# Antibody Fv design against Bacillus subtilis YwpF

A phenylalanine on a strand of YwpF, an uncharacterized Bacillus subtilis protein, marked the site, forming a hydrophobic patch with an isoleucine and a loop proline. All structures and outcomes here were computed predictions, untested by experiment.

Target: MKTFKLVDLNVERVDKEEQSIEQFPLIDGLIINKEDGENHWLIEALVQKEHLSFFEQLQNSQSEAKVFVTITKKSNRPAQLTAAVKNIVKLEESIQVLLYGQMVTRKQQGTETILESLVKEGYTGTKLIEAFKQKL

Starting Fv: VH: QVQLVQSGAEVKKPGASVKVSCKASGYTSTDRYMNWMRQAPGQGLEWMGWIRPKDGETTYADKFQGRVTFTLDTSISTAYMELSRLRSDDTAVYYCARSWKVGDSDIAGKWGQGTLVTVSS VL: DVVMTQSPLSLPVTLGQPASISCRSSQSLGDGLDLASLHWYLQKPGQSPQLLIYLGFNRAWGVPDRFSGSGSGTDFTLKISRVEAEDVGVYYCMQGLEALPTFGQGTKLEIK

Structure prediction before any mutation:
Amino acid sequence: MKTFKLVDLNVERVDKEEQSIEQFPLIDGLIINKEDGENHWLIEALVQKEHLSFFEQLQNSQSEAKVFVTITKKSNRPAQLTAAVKNIVKLEESIQVLLYGQMVTRKQQGTETILESLVKEGYTGTKLIEAFKQKL
Amino acid sequence: QVQLVQSGAEVKKPGASVKVSCKASGYTSTDRYMNWMRQAPGQGLEWMGWIRPKDGETTYADKFQGRVTFTLDTSISTAYMELSRLRSDDTAVYYCARSWKVGDSDIAGKWGQGTLVTVSS
Amino acid sequence: DVVMTQSPLSLPVTLGQPASISCRSSQSLGDGLDLASLHWYLQKPGQSPQLLIYLGFNRAWGVPDRFSGSGSGTDFTLKISRVEAEDVGVYYCMQGLEALPTFGQGTKLEIK
């Protein structure tokens, strides 16, 4: 496992067919790479108590959401996860939120889509490899 | 559902000013940046600037610096864009748009219906 | 300023056929491992623009999965797997990386 400083947290909200991305100012935060070969990550976020209803609604839905995180330094580019709320701990003036999910890997997503399309079109063997190289 | 409702069309003479309003309805207390864009007839979109509701801080595109002013009236959830010293090439549809911010990226997610401003002598 | 260049500027498409729109930026909006600061909009006839794709590949709520975004660095693509009549309009890419966002020129999609 590798642990990193979480410095920014944004979570997708879908409410009455309206989409927005909510920013949650962090009192403190950690993000942990499980290093399990399945690209699982754990997010521990300490935020103001006013955000409790948002995270409770997300937890109660038992749905995964798009989550955008900035790791280590605020100048770093954000990464995207698909994650669900696993636990909420209520404190006096704050809450601790635990999210669990998978990092979205953009590089693999594009190539897998191309291969799936070519297989559906009937390409096999050497012709599949050549067609794939042409689509890159 | 958040809706952005803009004021009606306006006809102005060169040298005048125009003030376009943008009222947010269905909005919660979590404010987002309000962007202003315009689109001349038959042309593409042009970003004019934004205002941050939290503190009223503004950023204006260089082309409009000195002629445009963004303001807010938070008591009625309304943003305003005022463009002064109008010229005929300011004839355009003016849009407000509410945005999200993820890291350094600005995403205009919801747009008003637009306000046609015609500048003619 | 970051210059955004779209091609083609006019795109006649047969109903049910795929369509592809290219957008190039004058500077990198994010490499292949980063979320790209590149967004796509559709302006249907007589309407205001609506968000289609954000951060390179994320579909906005309610956008059909026949729309997809891809690309990294300076080169980005919007694809429509099967064009429908409701897809007619002008498509814009937008970079949001700088404090001053900029738009591409637009691509007018028409059914031929």
């Amino acid at each position: 496992m590798k642990t990193f400083k979480l410095v920014d947290l944004n979570v997708e909200r879908v409410d009455k067919e309206e989409q927005s991305i909510e920013q949650f100012p962090l009192i403190d935060g950690l993000i942990i790479n499980k290093e399990d070969g399945e690209n699982h990550w754990l997010i521990e976020a300490l935020v103001q108590k006013e955000h409790l209803s948002f995270f409770e609604q997300l937890q109660n839905s038992q749905s995964e959401a798009k989550v955008f995180v900035t790791i280590t330094k605020k100048s770093n580019r954000p990464a995207q996860l698909t994650a669900a709320v696993k636990n909420i701990v209520k404190l006096e003036e704050s809450i601790q939120v635990l999210l669990y999910g998978q990092m979205v890997t953009r590089k693999q997503q594009g190539t897998e889509t191309i291969l799936e399309s070519l297989v559906k079109e009937g390409y096999t063997g050497t012709k599949l490899i050549e067609a794939f190289k042409q689509k890159l | 559902q958040v809706q952005l409702v803009q004021s009606g069309a306006e006809v102005k003479k060169p040298g005048a000013s125009v003030k376009v309003s943008c009222k947010a309805s269905g909005y919660t207390s979590t404010d987002r940046y309000m962007n202003w864009m315009r689109q001349a007839p038959g042309q593409g979109l042009e970003w004019m600037g934004w205002i941050r509701p939290k503190d009223g801080e503004t950023t204006y595109a260089d082309k409009f610096q000195g002629r445009v002013t963004f303001t807010l009236d938070t008591s009625i959830s309304t943003a305003y864009m005022e463009l002064s010293r109008l010229r005929s090439d300011d004839t355009a549809v003016y849009y407000c748009a509410r945005s999200w911010k993820v890291g350094d990226s600005d995403i205009a997610g919801k747009w008003g219906q637009g306000t046609l401003v015609t500048v003619s002598s | 300023d970051v210059v955004m260049t779209q091609s083609p500027l006019s795109l006649p498409v047969t109903l049910g056929q795929p369509a592809s729109i290219s957008c190039r930026s004058s500077q990198s909006l994010g490499d292949g491992l980063d979320l790209a600061s590149l967004h796509w909009y559709l302006q249907k006839p007589g309407q205001s623009p609506q968000l289609l794709i954000y951060l390179g590949f994320n579909r906005a709520w309610g956008v059909p999965d026949r729309f997809s975004g891809s690309g990294s660095g300076t080169d980005f693509t919007l694809k429509i797997s099967r064009v429908e009549a409701e897809d007619v309009g002008v498509y814009y890419c937008m970079q949001g990386l700088e404090a001053l966002p900029t738009f591409g020129q637009g691509t007018k999609l028409e059914i031929k």

The patch comprised Phe68, Ile21 and Pro78. Binder residues carry H: (heavy) or L: (light), and target residues have no prefix. Numbering is sequential along each chain. Each candidate was made from the best design so far, the incumbent, and compared with it.

1. The first candidate combined L:L35V, L:A36S, L:F57S and L:N58D. L:Leu35 had covered Phe68 and Pro78, L:Ala36 had grazed Arg77, L:Phe57 had rested on Gln80, Val104 and Arg106, and L:Asn58 had hydrogen-bonded to Lys66 and Gln80. The predicted effect was strongly negative. The pose shifted and L:Val35 missed Phe68. Salt bridges from L:Asp58 to Lys66 and Arg106 apparently could not replace the lost packing.

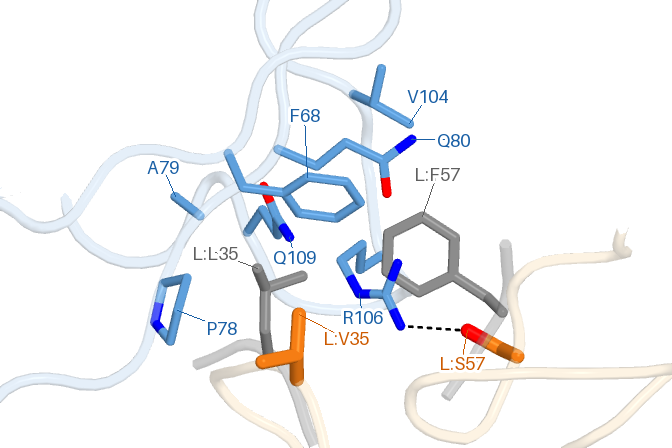
L:L35V and L:F57S near Phe68, Pro78 and Arg106, with old side chains gray, new ones orange and target residues blue. In every panel, a dashed line is a polar contact in that particular model; the text follows the consensus of the predictions, so the two can differ.

2. H:V102T, L:Y54E and L:R59Y replaced a valine on the patch, a framework tyrosine hydrogen-bonded to Gln19 and Lys66, and an arginine skimming that pair. The predicted effect was negative and large. The Fv could not be placed reliably, perhaps because polar groups suited the patch poorly.

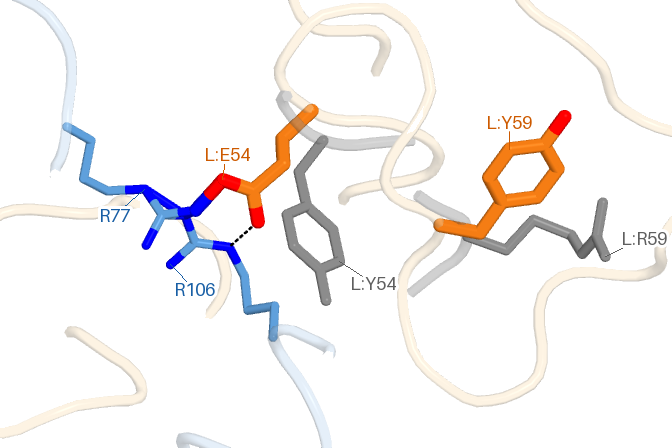
L:Y54E and L:R59Y with Arg77 and Arg106, the old binder overlaid on the new pose.

3. L:D34Y, L:L35A, L:A36Q and L:Y54S changed three CDR-L1 residues around Arg77, including the leucine on Phe68, and the tyrosine beside Ile21. A slightly negative effect was predicted. L:Ala35 lost Phe68 and L:Ser54 made no lasting contact, but L:Tyr34 lay against Pro78 and Ala79, possibly compensating.

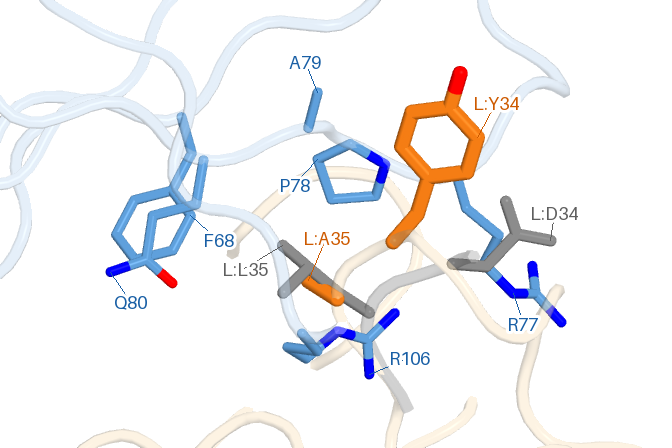
L:L35A and L:D34Y near Phe68, Pro78 and Ala79.

4. Next came H:D104I, L:G32D, L:L33F and L:D34T. Of the old residues, only L:Asp34 had been firmly engaged, with Arg77 and Arg106. The predicted effect was slightly positive, and this became the incumbent. H:Ile104 met Ser75 and Arg77, L:Phe33 reached Trp41 and Met103, L:Asp32 bonded backbone to backbone with Arg106, and L:Thr34 kept Arg77. The wider footprint probably helped, though no substitution was isolated.

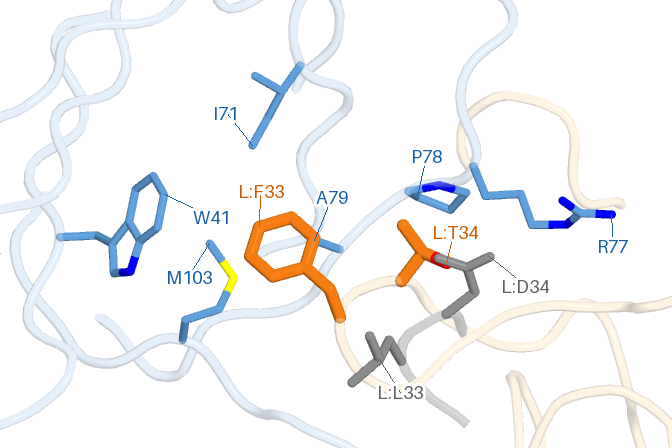
L:D34T and L:L33F near Trp41, Arg77 and Met103.

5. L:L29E, L:Y54E and L:N58S altered residues hydrogen-bonded respectively to Arg77 (through backbone), to Glu12 and Gln19, and to Lys66 and Gln80. The prediction showed a strongly negative effect. No dependable pose emerged. A carboxylate near Glu12 may have been repelled, which would also fit candidate 2.

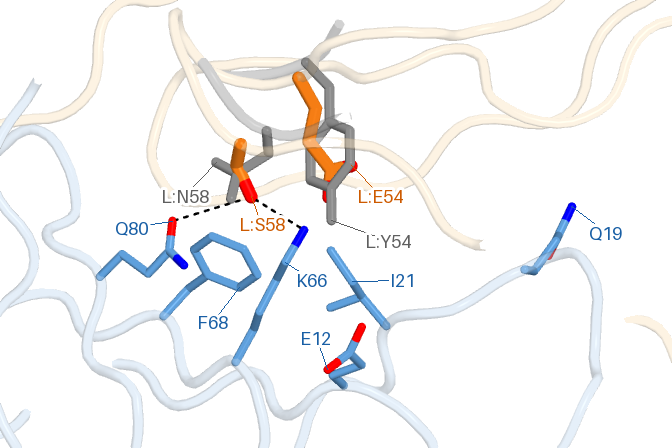
L:Y54E and L:N58S with Glu12, Gln19 and Lys66.

6. H:R32F replaced the salt-bridge partner of Glu22, while L:L35V shortened the leucine on Phe68 and Pro78. The predicted effect was neutral, and the incumbent stayed. H:Phe32 found no partner, whereas L:Val35 held both patch residues. The salt bridge therefore seemed dispensable.

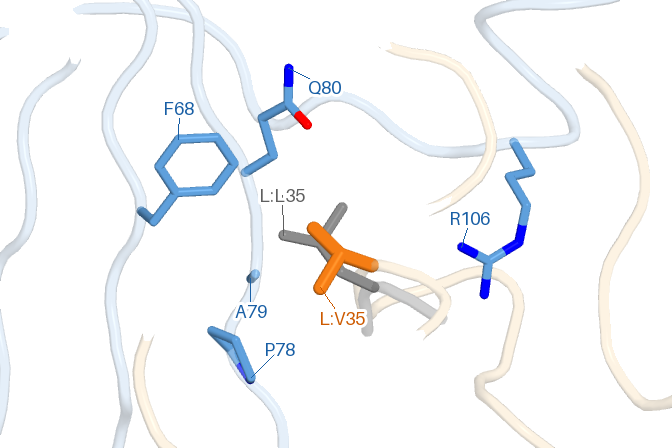
L:L35V near Phe68, Pro78 and Gln80.

7. H:R32L accompanied L:L55S, L:R59Y and L:A60R. H:Arg32 had paired with Glu22, L:Leu55 had touched Phe68, and the others had brushed Gln19. Together they had a negligible predicted effect. L:Ser55 left Phe68, a loss perhaps offset by H:Leu32 meeting Gln23 and by hydrogen bonds to Gln19 from L:Tyr59 and L:Arg60.

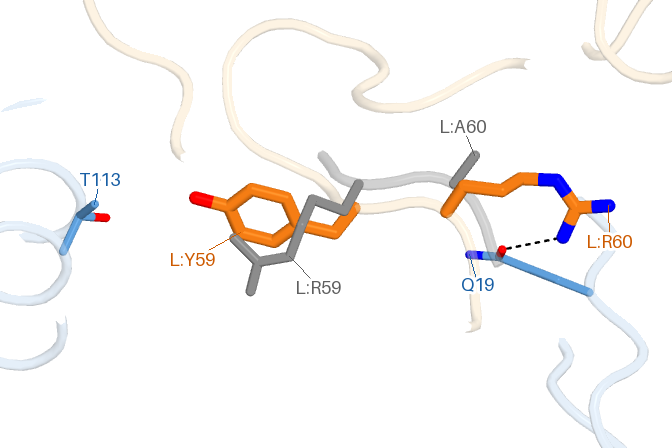
L:R59Y and L:A60R near Gln19 and Thr113.

8. H:R32Y, L:D32G, L:F33N and L:L35V changed residues that had contacted Glu22, Arg106, Trp41 and Phe68, respectively. The predicted effect came out about even. H:Tyr32 was unengaged, L:Gly32 kept the backbone bond to Arg106, and L:Val35 stayed on the patch. L:Asn33 gave up Trp41 and Met103, suggesting that those contacts were optional.

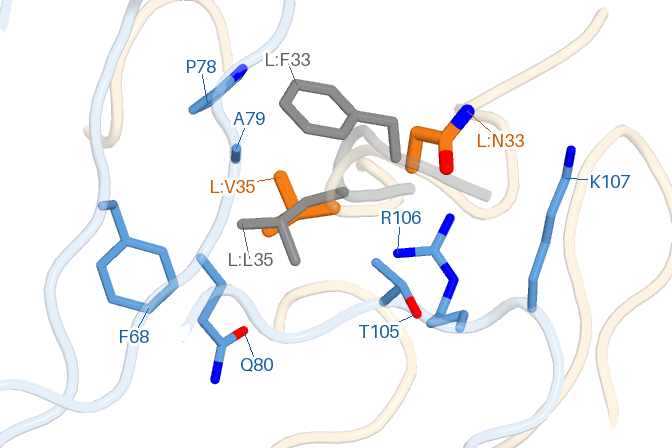
L:L35V and L:F33N near Phe68, Pro78 and Lys107.

9. L:D31W and L:Y54N replaced an aspartate just reaching Arg106 and the tyrosine spanning Glu12, Gln19 and Ile21. Their predicted effect was sharply negative. L:Trp31 made a backbone hydrogen bond with Arg106, but L:Asn54 held nothing. Losing the ring was a plausible cause, although serine there had accompanied only a slight decline in candidate 3, and the tryptophan may have contributed.

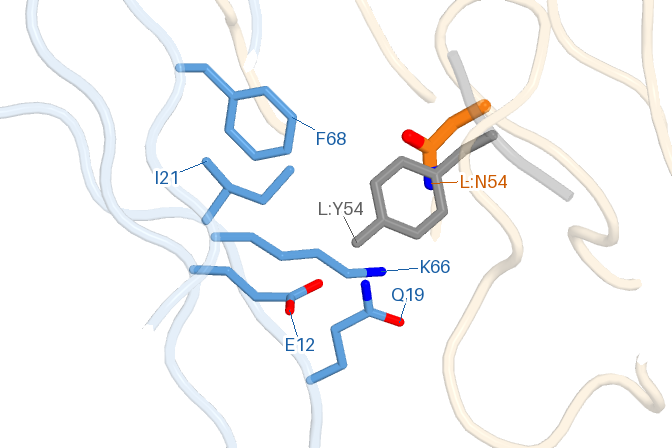
L:Y54N near Glu12, Gln19 and Ile21.

10. In CDR-H3, H:V102H and H:S105F changed the valine on Ile21, Phe68 and Pro78 and a serine grazing Pro78. The predicted effect was negative. H:His102 disengaged and H:Phe105 took over the patch, while H:Trp100 lost Ile21. The compact valine probably fitted better than this rearrangement.

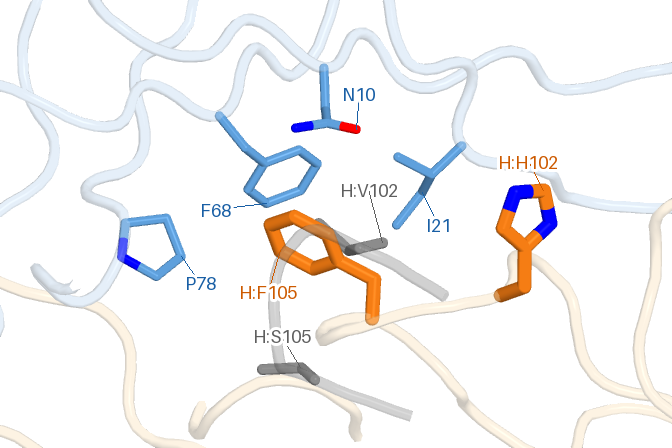
H:S105F and H:V102H near Ile21, Phe68 and Pro78, the old binder overlaid on the new pose.

11. H:S105I and L:L35V changed the serine at the edge of Pro78 and the leucine covering it and Phe68. A positive predicted effect made this the incumbent. H:Ile105 and L:Thr34 settled against Pro78, and L:Val35 retained the patch. Since candidates 6 and 8 had carried L:L35V without benefit, nonpolar contact between the isoleucine and the proline ring was a plausible explanation, though never tested alone.

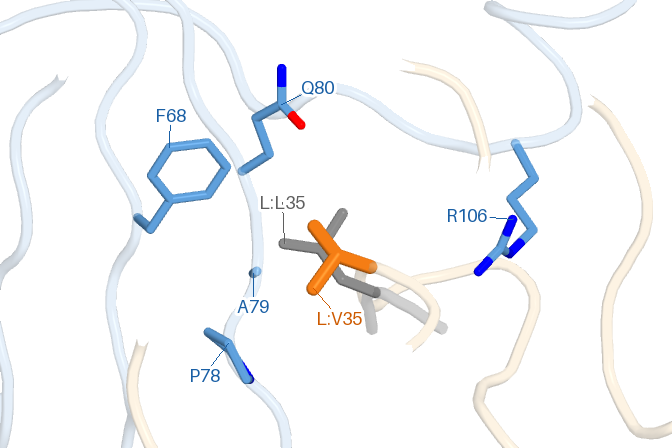
L:L35V beside Phe68, Pro78 and Gln80.

12. This candidate carried H:I104N, H:K110N, L:D31Q and L:A36Y. H:Ile104 had leaned on Ser75 and Arg77, H:Lys110 had been free, L:Asp31 had shared a backbone bond with Arg106, and L:Ala36 had skimmed it. The effect was predicted to be negative. H:Asn104 bonded to the Ser75 backbone and L:Tyr36 to Thr113, but CDR-L1 lost contacts with Arg77 and Pro78, which probably mattered more.

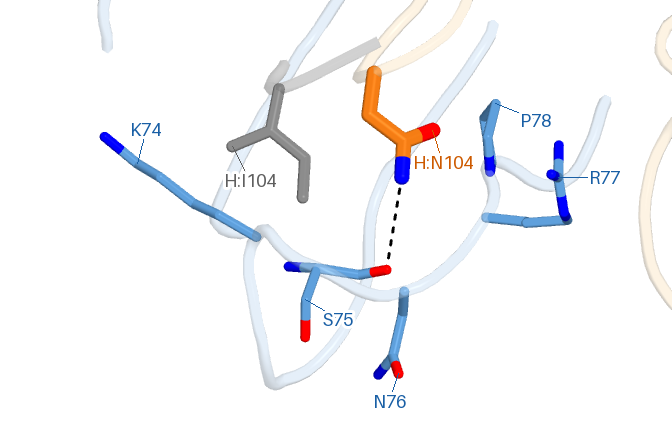
H:I104N near Ser75 and Arg77.

13. H:W100S, H:G103S, L:G30D and L:L97Q replaced a tryptophan on Gln19 and Ile21, a glycine bonded to Asp8, and two residues fringing Arg77. The predicted effect was essentially nil. H:Ser100 lost contact, but H:Ser103 bonded to Thr70 and Asn76, L:Asp30 paired with Arg106, and L:Gln97 bonded to Arg77. These polar gains may have balanced the missing ring.

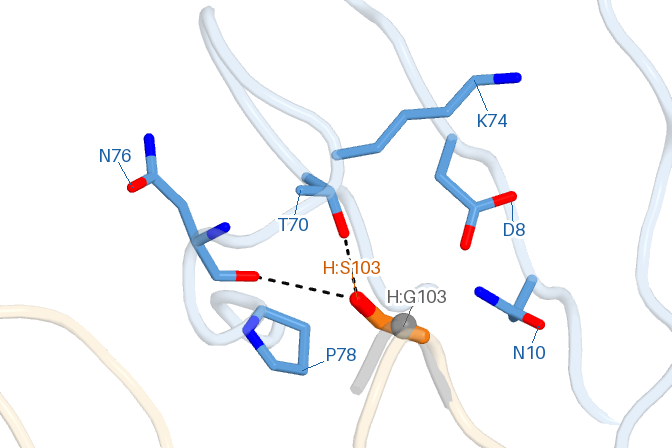
H:G103S near Asp8, Thr70 and Asn76.

14. H:G103Y, H:I104W, L:D31T and L:D32W altered the glycine at Asp8, the isoleucine on Ser75 and Arg77, and two aspartates with backbone bonds to Arg106. A large negative effect was predicted. The new rings found contacts, including Lys74, Pro78 and Thr105, but the pose moved and H:Val102 left Phe68. Their bulk likely pushed CDR-H3 out of position.

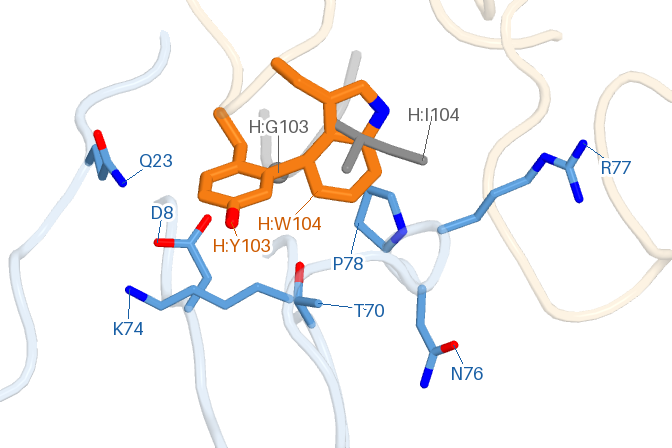
H:I104W and H:G103Y near Asp8, Lys74 and Pro78.

15. H:S99A, L:S37A and L:A99E changed residues with no lasting contact, apart from L:Ser37 brushing Arg77. The predicted effect was slightly positive, and all three were kept. None engaged the target. Elsewhere, H:Val2 met Glu18 and H:Arg32 regained Glu22, but the contacts did not clearly explain the gain.

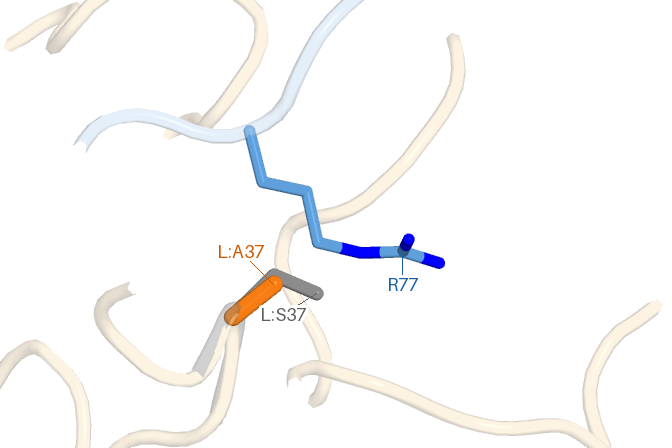
L:S37A near Arg77.

Candidate 15 was the overall best, with a confidently modelled interface and a large predicted improvement over the start. It carried the substitutions of candidates 4, 11 and 15.

Final Fv: VH: QVQLVQSGAEVKKPGASVKVSCKASGYTSTDRYMNWMRQAPGQGLEWMGWIRPKDGETTYADKFQGRVTFTLDTSISTAYMELSRLRSDDTAVYYCARAWKVGIIDIAGKWGQGTLVTVSS VL: DVVMTQSPLSLPVTLGQPASISCRSSQSLGDDFTVAALHWYLQKPGQSPQLLIYLGFNRAWGVPDRFSGSGSGTDFTLKISRVEAEDVGVYYCMQGLEELPTFGQGTKLEIK

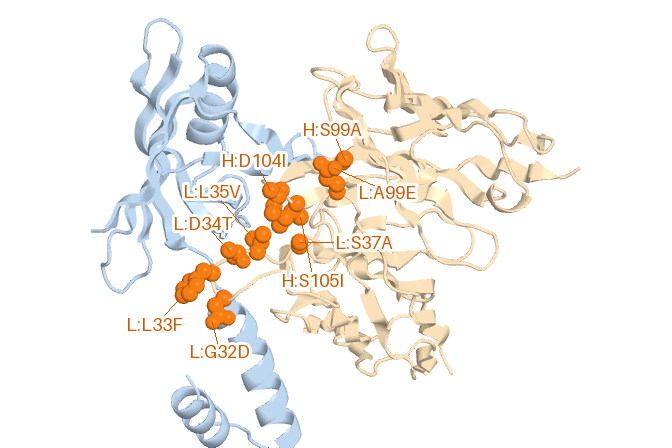
The final complex, with the target pale blue, the binder pale orange and side chains differing from the start as orange spheres.

Overall, the predictions favored aliphatic side chains on and around the Ile21, Phe68 and Pro78 patch: H:Val102, H:Ile105 and valine or leucine at L:35, with H:Ile104 beside Ser75. They favored L:Tyr54, whose ring covered Ile21 while its hydroxyl could reach Glu12, Gln19 and Lys66. Every candidate replacing it fared worse, though always alongside other substitutions. The best design also kept aromatic L:Phe57 and polar L:Asn58 at Gln80, and backbone hydrogen bonds between CDR-L1 and Arg77 and Arg106. H:32, H:100, L:33 and L:55 tolerated change in the combinations tried. The predictions disfavored combinations that put glutamate at L:54, polar residues at H:102 or bulky aromatics at H:103 and H:104, and those that gained peripheral contacts at the expense of the central patch.